The target was the Ecp2 effector protein domain-containing protein from Ajellomycetaceae.

Target sequence: MKISTFLVAAVGVVTQAVAAEWPLKFRGSEISCYDNGWSVNGNSPSIFEATAQFCNKYRGRNIDKEGYPPDEIVELKTPQGHPFKLWLYFWSHSQDSVIWDSDLCIKLYQDVIQGCEALKGYDVGRFMGGAARPGPTSWTAGIDCDNSSCPRFRKRFEKKRNTV

Starting minibinder sequence: MEKEKAVEKAKKLVKRLAKKAEKSKDEKIKRFFRMADRVGDFLTVEVALNHLKKLRAFMKRKGLPIPKELEELIEVFE

Predicted complex (target, then binder):
């Protein structure tokens, strides 16, 4: 009986490949996915509704090159009725004033939400924030919990301090 | 200084500025630098000058002291 096992090298390769965090590609977007341990599912409005409403808010507006980049704290309700504050921003990399691109904004949020679920192996509704851009010289759409609502990240730290 | 090295220094500077800004009483200052830090993770040589100039313009508008390192990095890309 001959047993040939040449599987040992695979373990080292898997460890090194997982360590690299760089823009992933999804539907023509470069995305980054956060591992902050927050997520909401079944909220009202949904994350897709909330991002679309933000993206449409400034439709056709000229965004001054030296102005404050638009961002928003959006309050959602979980299915249990608990408030959750979502932080959204849409940042231009241009040195010039630009017209707010609502359709690109909507697409980038869809790409980061769906891309992170598809590429990171998340279950549906396990999106934990991220950012998306079509390329280095274009807009970046970002989404995360507001600091007041990042409870898993902050609660782990505070729970450790409060545990008996 | 090579521009690729200057990009890495710029990312680190933005992270330090964002950590410092978390102590501000002004929510716009806190959120601006948080955005700048998040976007800073994507910086390249092509966009670093624009990013640093946006930081400087915001800091001037808010009356914040401009770090010498920020001015030095801007000079590398100009």
């Amino acid at each position: 009986m001959k047993i040939s096992t040449f599987l040992v090298a695979a373990v080292g390769v898997v460890t090194q490949a997982v360590a690299a965090e760089w823009p992933l590609k999804f539907r023509g977007s470069e995305i980054s996915c956060y591992d902050n341990g927050w997520s909401v599912n079944g909220n009202s409005p949904s994350i897709f509704e909330a991002t679309a409403q933000f993206c449409n808010k400034y439709r056709g507006r000229n965004i001054d090159k030296e102005g404050y980049p638009p961002d928003e704290i959006v309050e959602l309700k979980t299915p249990q009725g608990h408030p959750f504050k979502l932080w959204l921003y849409f940042w231009s990399h241009s040195q010039d004033s630009v017209i707010w691109d609502s359709d690109l904004c909507i697409k980038l949020y869809q790409d980061v939400i769906q891309g992170c679920e598809a590429l990171k192996g998340y279950d549906v509704g396990r999106f934990m924030g991220g950012a998306a851009r079509p390329g280095p010289t274009s807009w970046t759409a970002g989404i995360d919990c507001d600091n007041s609502s990042c409870p898993r990240f902050r609660k782990r730290f505070e729970k450790k301090r409060n545990t008996v | 200084m090579e521009k690729e090295k200057a990009v890495e220094k710029a990312k680190k500077l933005v992270k330090r500025l964002a950590k410092k800004a978390e102590k501000s009483k002004d929510e716009k200052i806190k959120r601006f630098f948080r955005m700048a830090d998040r976007v800073g993770d994507f910086l390249t040589v092509e966009v670093a000058l624009n990013h640093l100039k946006k930081l400087r313009a915001f800091m001037k508008r808010k009356g914040l002291p401009i770090p010498k390192e920020l001015e030095e990095l801007i000079e590398v890309f100009e």

Every structure and binding verdict here came from computation rather than experiment.

## Variant 1

Swapping binder T to M at position 44 and V to N at position 47 left predicted binding steady. In a binder loop, M44 rested on target P136, which threonine had only grazed. N47 traded packing on target T137 for H93 contact and a hydrogen bond to the P136 backbone. The starting design remained the current lead.

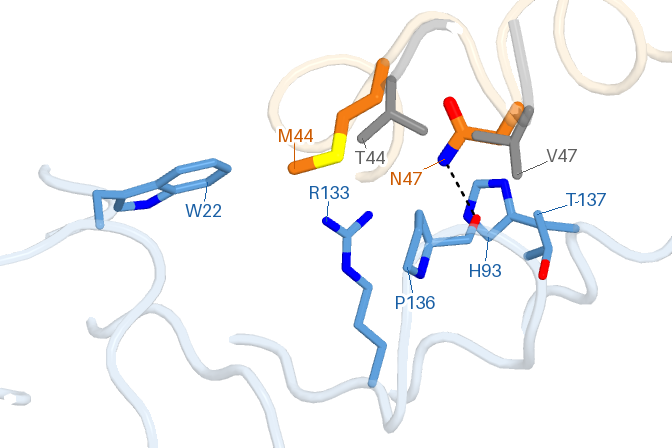
The swaps at 44 and 47 near target H93, P136 and T137, with old side chains gray, new ones orange and target residues blue. Only one of the repeated predictions is pictured each time, with dashes for its possible hydrogen bonds; the text goes by what most predictions agree on, which may be fewer bonds.

## Variant 2

With F to I at position 32, R to N at 34 and M to W at 35, the complex was predicted to be far looser. In the binder's second helix, I32 lost target P69 and W91, W35 lost Y68 and D71, and N34 still touched W87. The pose shifted, suggesting that the new shapes fitted this largely aromatic surface poorly.

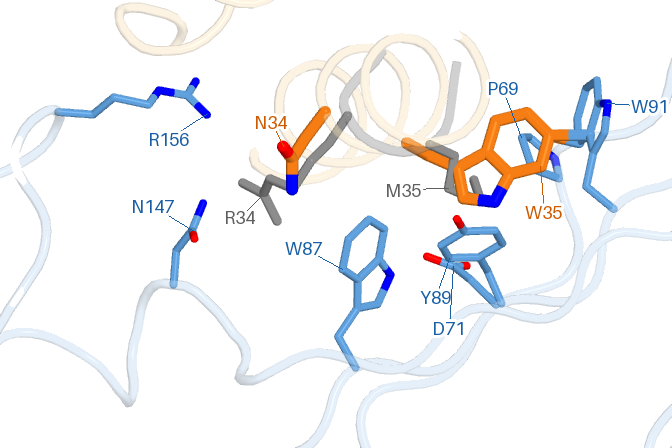
The swaps at 34 and 35 near target W87, Y89 and W91.

## Variant 3

E to H at position 46 with A to K at 57 sent predicted affinity down. In the binder's third helix, position 46 remained marginal to the interface, while K57 kept target E66 and added a hydrogen bond to the K65 backbone. These contacts did not explain the decline.

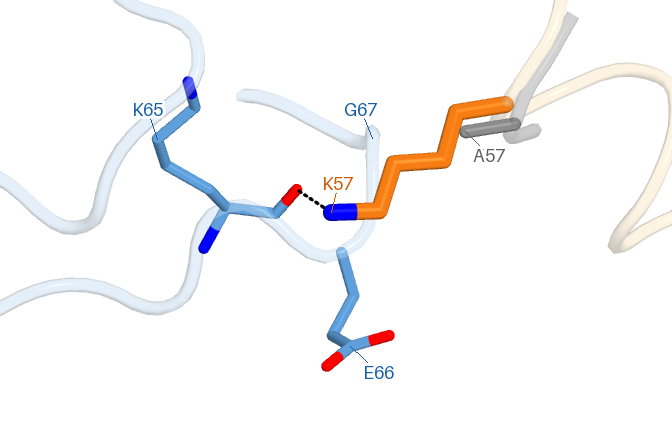
A to K at position 57, beside target K65 and E66.

## Variant 4

Applied together, R to E at position 38, H to D at 51 and K to R at 53 were predicted to benefit binding. Binder H51 had simply leaned on target W91, whereas D51 also hydrogen-bonded to W91 and H93, whose ring NH groups can suit a carboxylate. E38 gave up a salt bridge to target D144, staying near that like charge, but hydrogen-bonded to target Y34 and Y89. Binder R34 took over the bridge, and position 53 stayed peripheral. All three swaps entered the current lead.

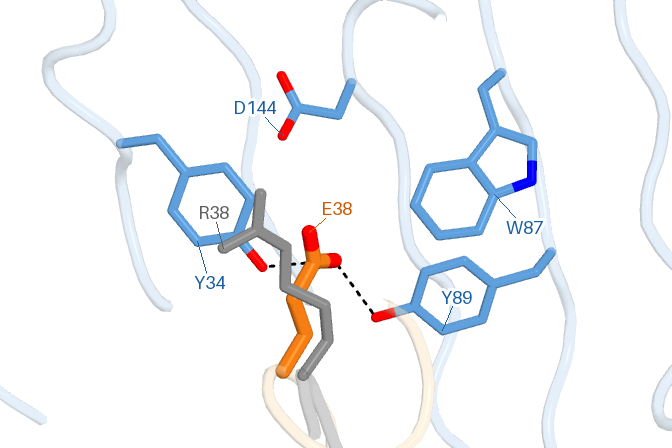
R to E at position 38, among target Y34, Y89 and D144.

## Variant 5

Modelled with K to I at position 30 and M to R at 35, the binder seemed much weaker. Position 30 had hardly reached the target. R35 gained a salt bridge to target D71 but stopped packing against Y68 and P69, probably a poor exchange that placed a charge among aromatic rings.

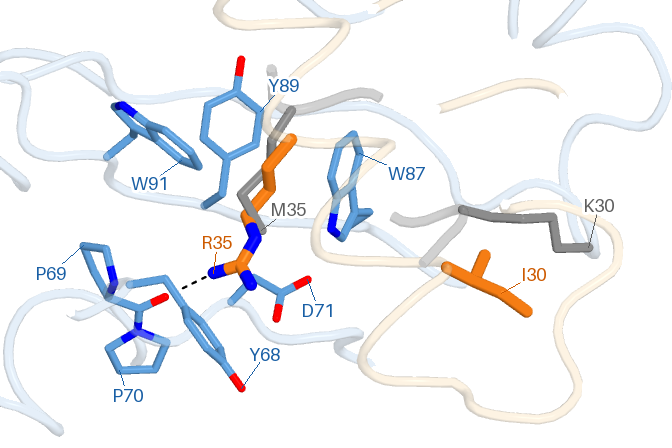
The swaps at 30 and 35, with target Y68, P69 and D71.

## Variant 6

The variant with V to E at position 39 and D to F at 51 was expected to bind far less tightly than the current lead. In a different pose, E39 lost valine's contacts with target W91 and T140 and paired with R133. F51 lost both hydrogen bonds and only brushed target H93. The new salt bridge apparently could not compensate.

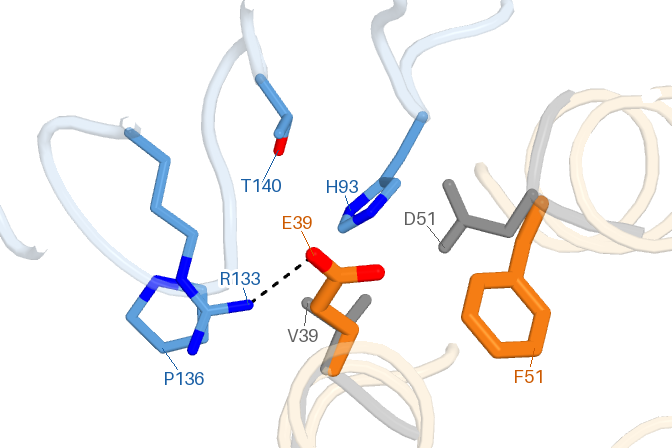
The swaps at 39 and 51 near target H93 and R133, with the old binder laid onto the new pose.

## Variant 7

After A to F at position 36, N to D at 50 and D to F at 51, predicted binding worsened sharply. F36 touched target W91, as alanine had. D50 lost a hydrogen bond to the target H93 backbone, and F51 lost those to W91 and H93, suggesting that packing alone was insufficient here.

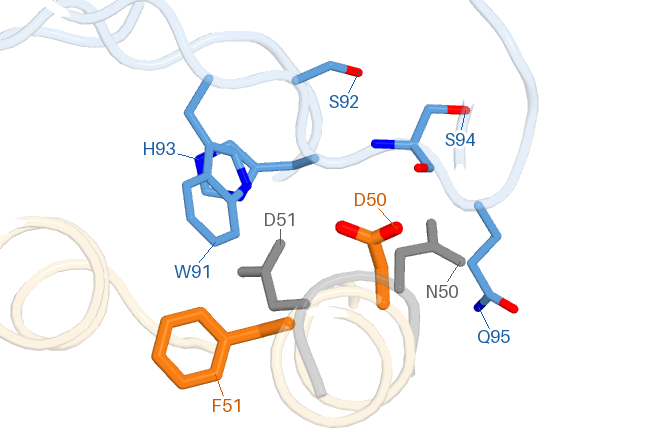
The swaps at 50 and 51, beside target W91, H93 and Q95.

## Variant 8

The modelled complex bearing V to L at position 39 and R to L at 53 was likely looser. L53 remained peripheral, while L39 added target Y89 to valine's contacts. However, binder K28, M35 and K54 each lost an interaction, so the larger side chain may have nudged the helices out of place.

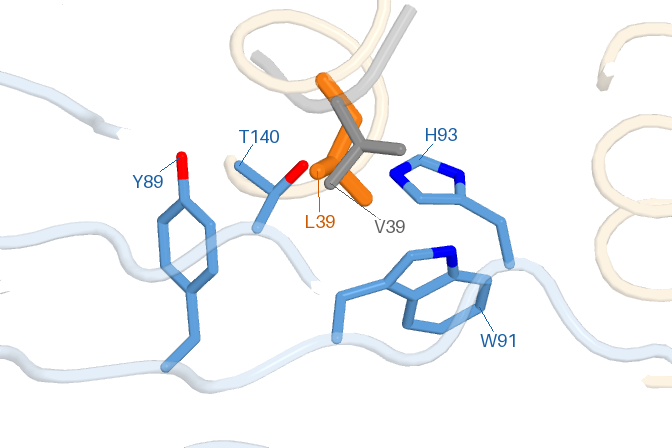
V to L at position 39, against target Y89, W91 and T140.

## Variant 9

For E to R at position 38 with N to T at 50, predicted affinity was flat, and the current lead stayed. R38 exchanged hydrogen bonds to target Y34 and Y89 for its former D144 salt bridge, while T50 preserved asparagine's contacts. Position 38 therefore seemed to accept either charge.

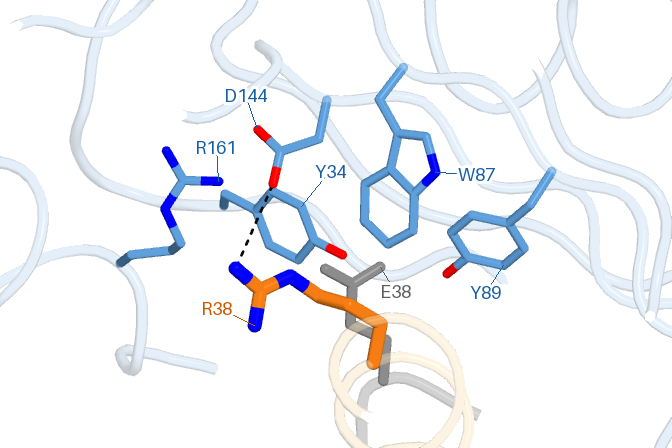
E to R at position 38, near target Y34, Y89 and D144.

## Variant 10

Together, E to R at position 38, D to F at 51 and R to K at 53 were predicted to be detrimental to binding. R38 again paired with target D144, and K53 made no lasting contact. F51 touched target W91 without aspartate's hydrogen bonds. Since R38 had been tolerated in the previous variant, that loss was the likeliest cause.

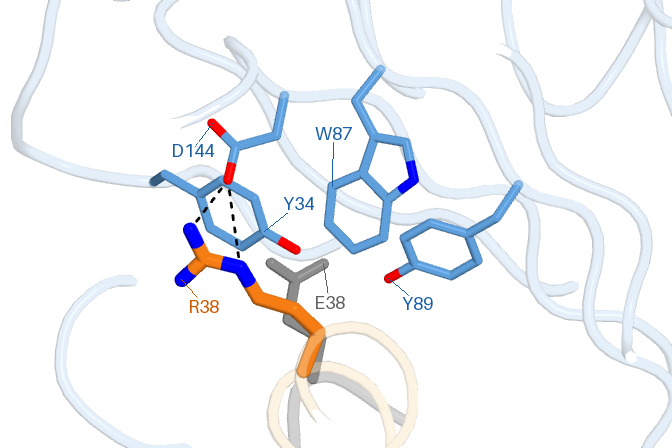
E to R at position 38, near target Y34, W87 and D144.

## Variant 11

Modelled with F to V at position 42 and K to H at 54, the binder appeared far weaker. F42 had spanned target W22, E30, A131, R133 and T140, whereas V42 held no stable contact. H54 kept a hydrogen bond to the target S92 backbone but lost the one to K65. The pose changed, plausibly because both replacements lacked reach.

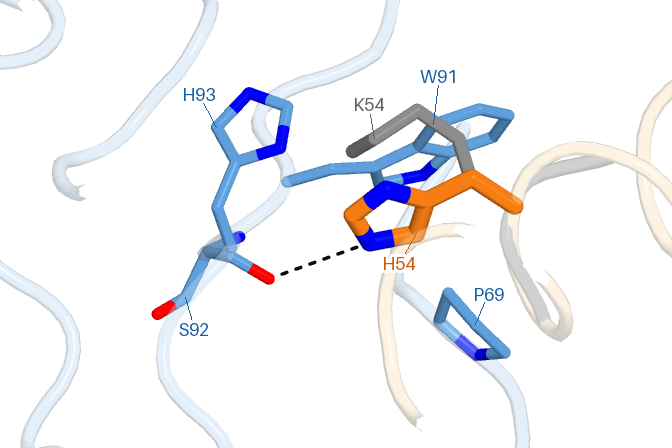
K to H at position 54 near target P69, W91 and S92, with the old binder laid onto the new pose.

## Variant 12

The variant with N to Q at position 50 and D to S at 51 was expected to bind much less tightly. Q50 lost target S94, Q95 and the H93 backbone hydrogen bond. S51 still bonded to target H93 but no longer reached W91. Side-chain length seemed to matter even among polar residues.

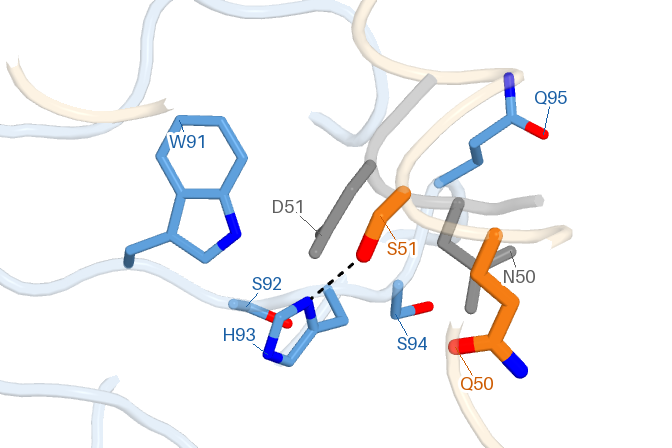
The swaps at 50 and 51, alongside target W91, H93 and S94.

## Variant 13

With M to A at position 35 and D to F at 51, the computed binding verdict was far worse. A35 retained target W87, Y89 and W91 but fell short of Y68, P69 and D71. F51 again lacked aspartate's hydrogen bonds, so either swap could have contributed.

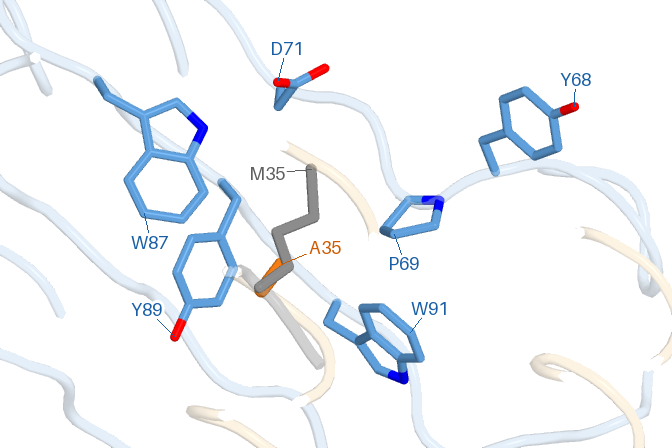
M to A at position 35, among target Y68, P69, D71 and W91.

## Variant 14

The complex bearing F to E at position 32, R to Y at 34 and R to L at 53 was predicted to be much looser. E32 lost target P69 and W91, and L53 made no sustained contact. The new tyrosine reached target F153, R156 and F157 but replaced the D144 salt bridge with a hydrogen bond. The added contacts apparently could not repay those losses.

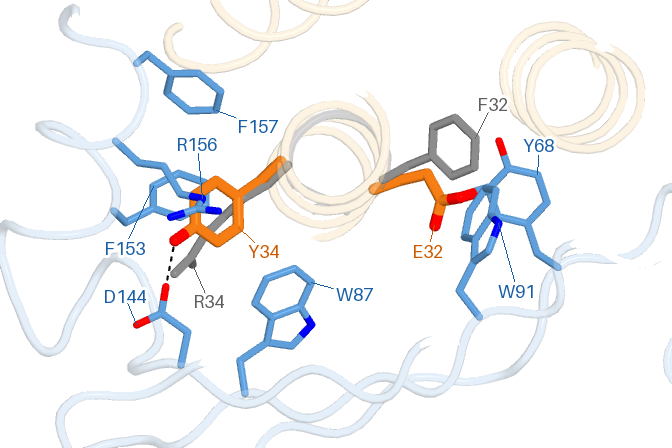
The swaps at 32 and 34, with target Y68, W91, D144 and F157.

## Variant 15

V to D at position 47 with N to A at 50 sent predicted affinity up. Where valine had only packed, D47 formed a salt bridge with target R133 and a hydrogen bond to the T137 backbone. A50 lost the target H93 backbone bond but still touched H93 and Q95. The new charge pair plausibly outweighed that loss, although neither swap was tested alone. Both were kept.

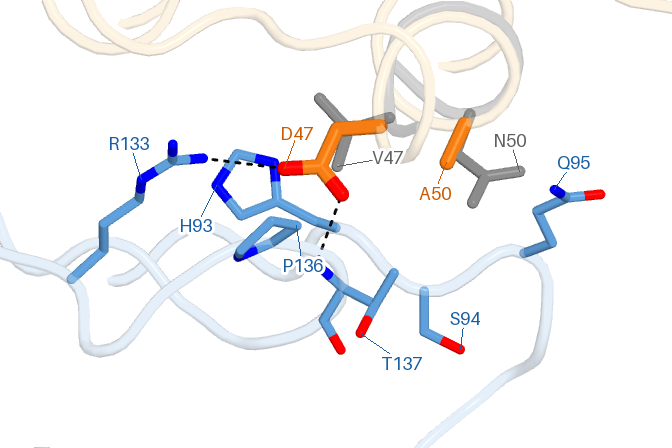
The swaps at 47 and 50, near target H93, R133 and T137.

## What the predictions favored

The best design, variant 15, also carried the swaps of variant 4 and was predicted to bind far better than the start.

Final sequence: MEKEKAVEKAKKLVKRLAKKAEKSKDEKIKRFFRMADEVGDFLTVEDALADLRKLRAFMKRKGLPIPKELEELIEVFE

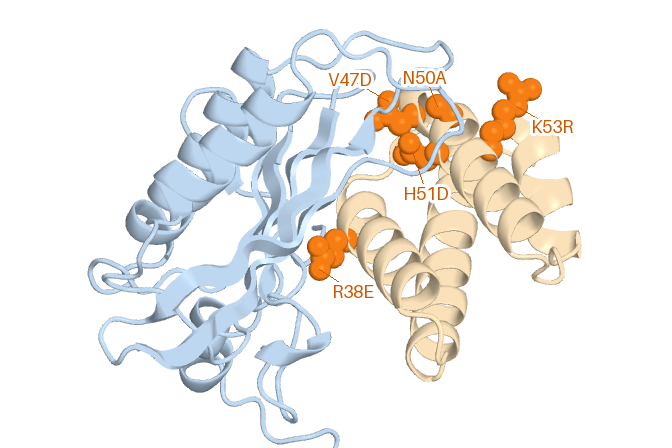
The final complex, with the target pale blue, the binder pale orange and side chains changed from the start as orange spheres.

On the binder's second helix, the predictions favored well-fitted nonpolar side chains: aromatic F32, flexible M35 and compact V39 around target W91, and aromatic F42 against target A131, R133 and T140. Around these they favored specific polar partners: binder R34 for target D144, D47 for R133, D51 for W91 and H93, and a long K54 for the target backbone. Binder position 38 tolerated either charge, and position 50 accepted asparagine, threonine or alanine.

The predictions disfavored variants that resized or charged the nonpolar residues, or put phenylalanine or serine at position 51. Because swaps always came in groups, each positional preference remained an inference.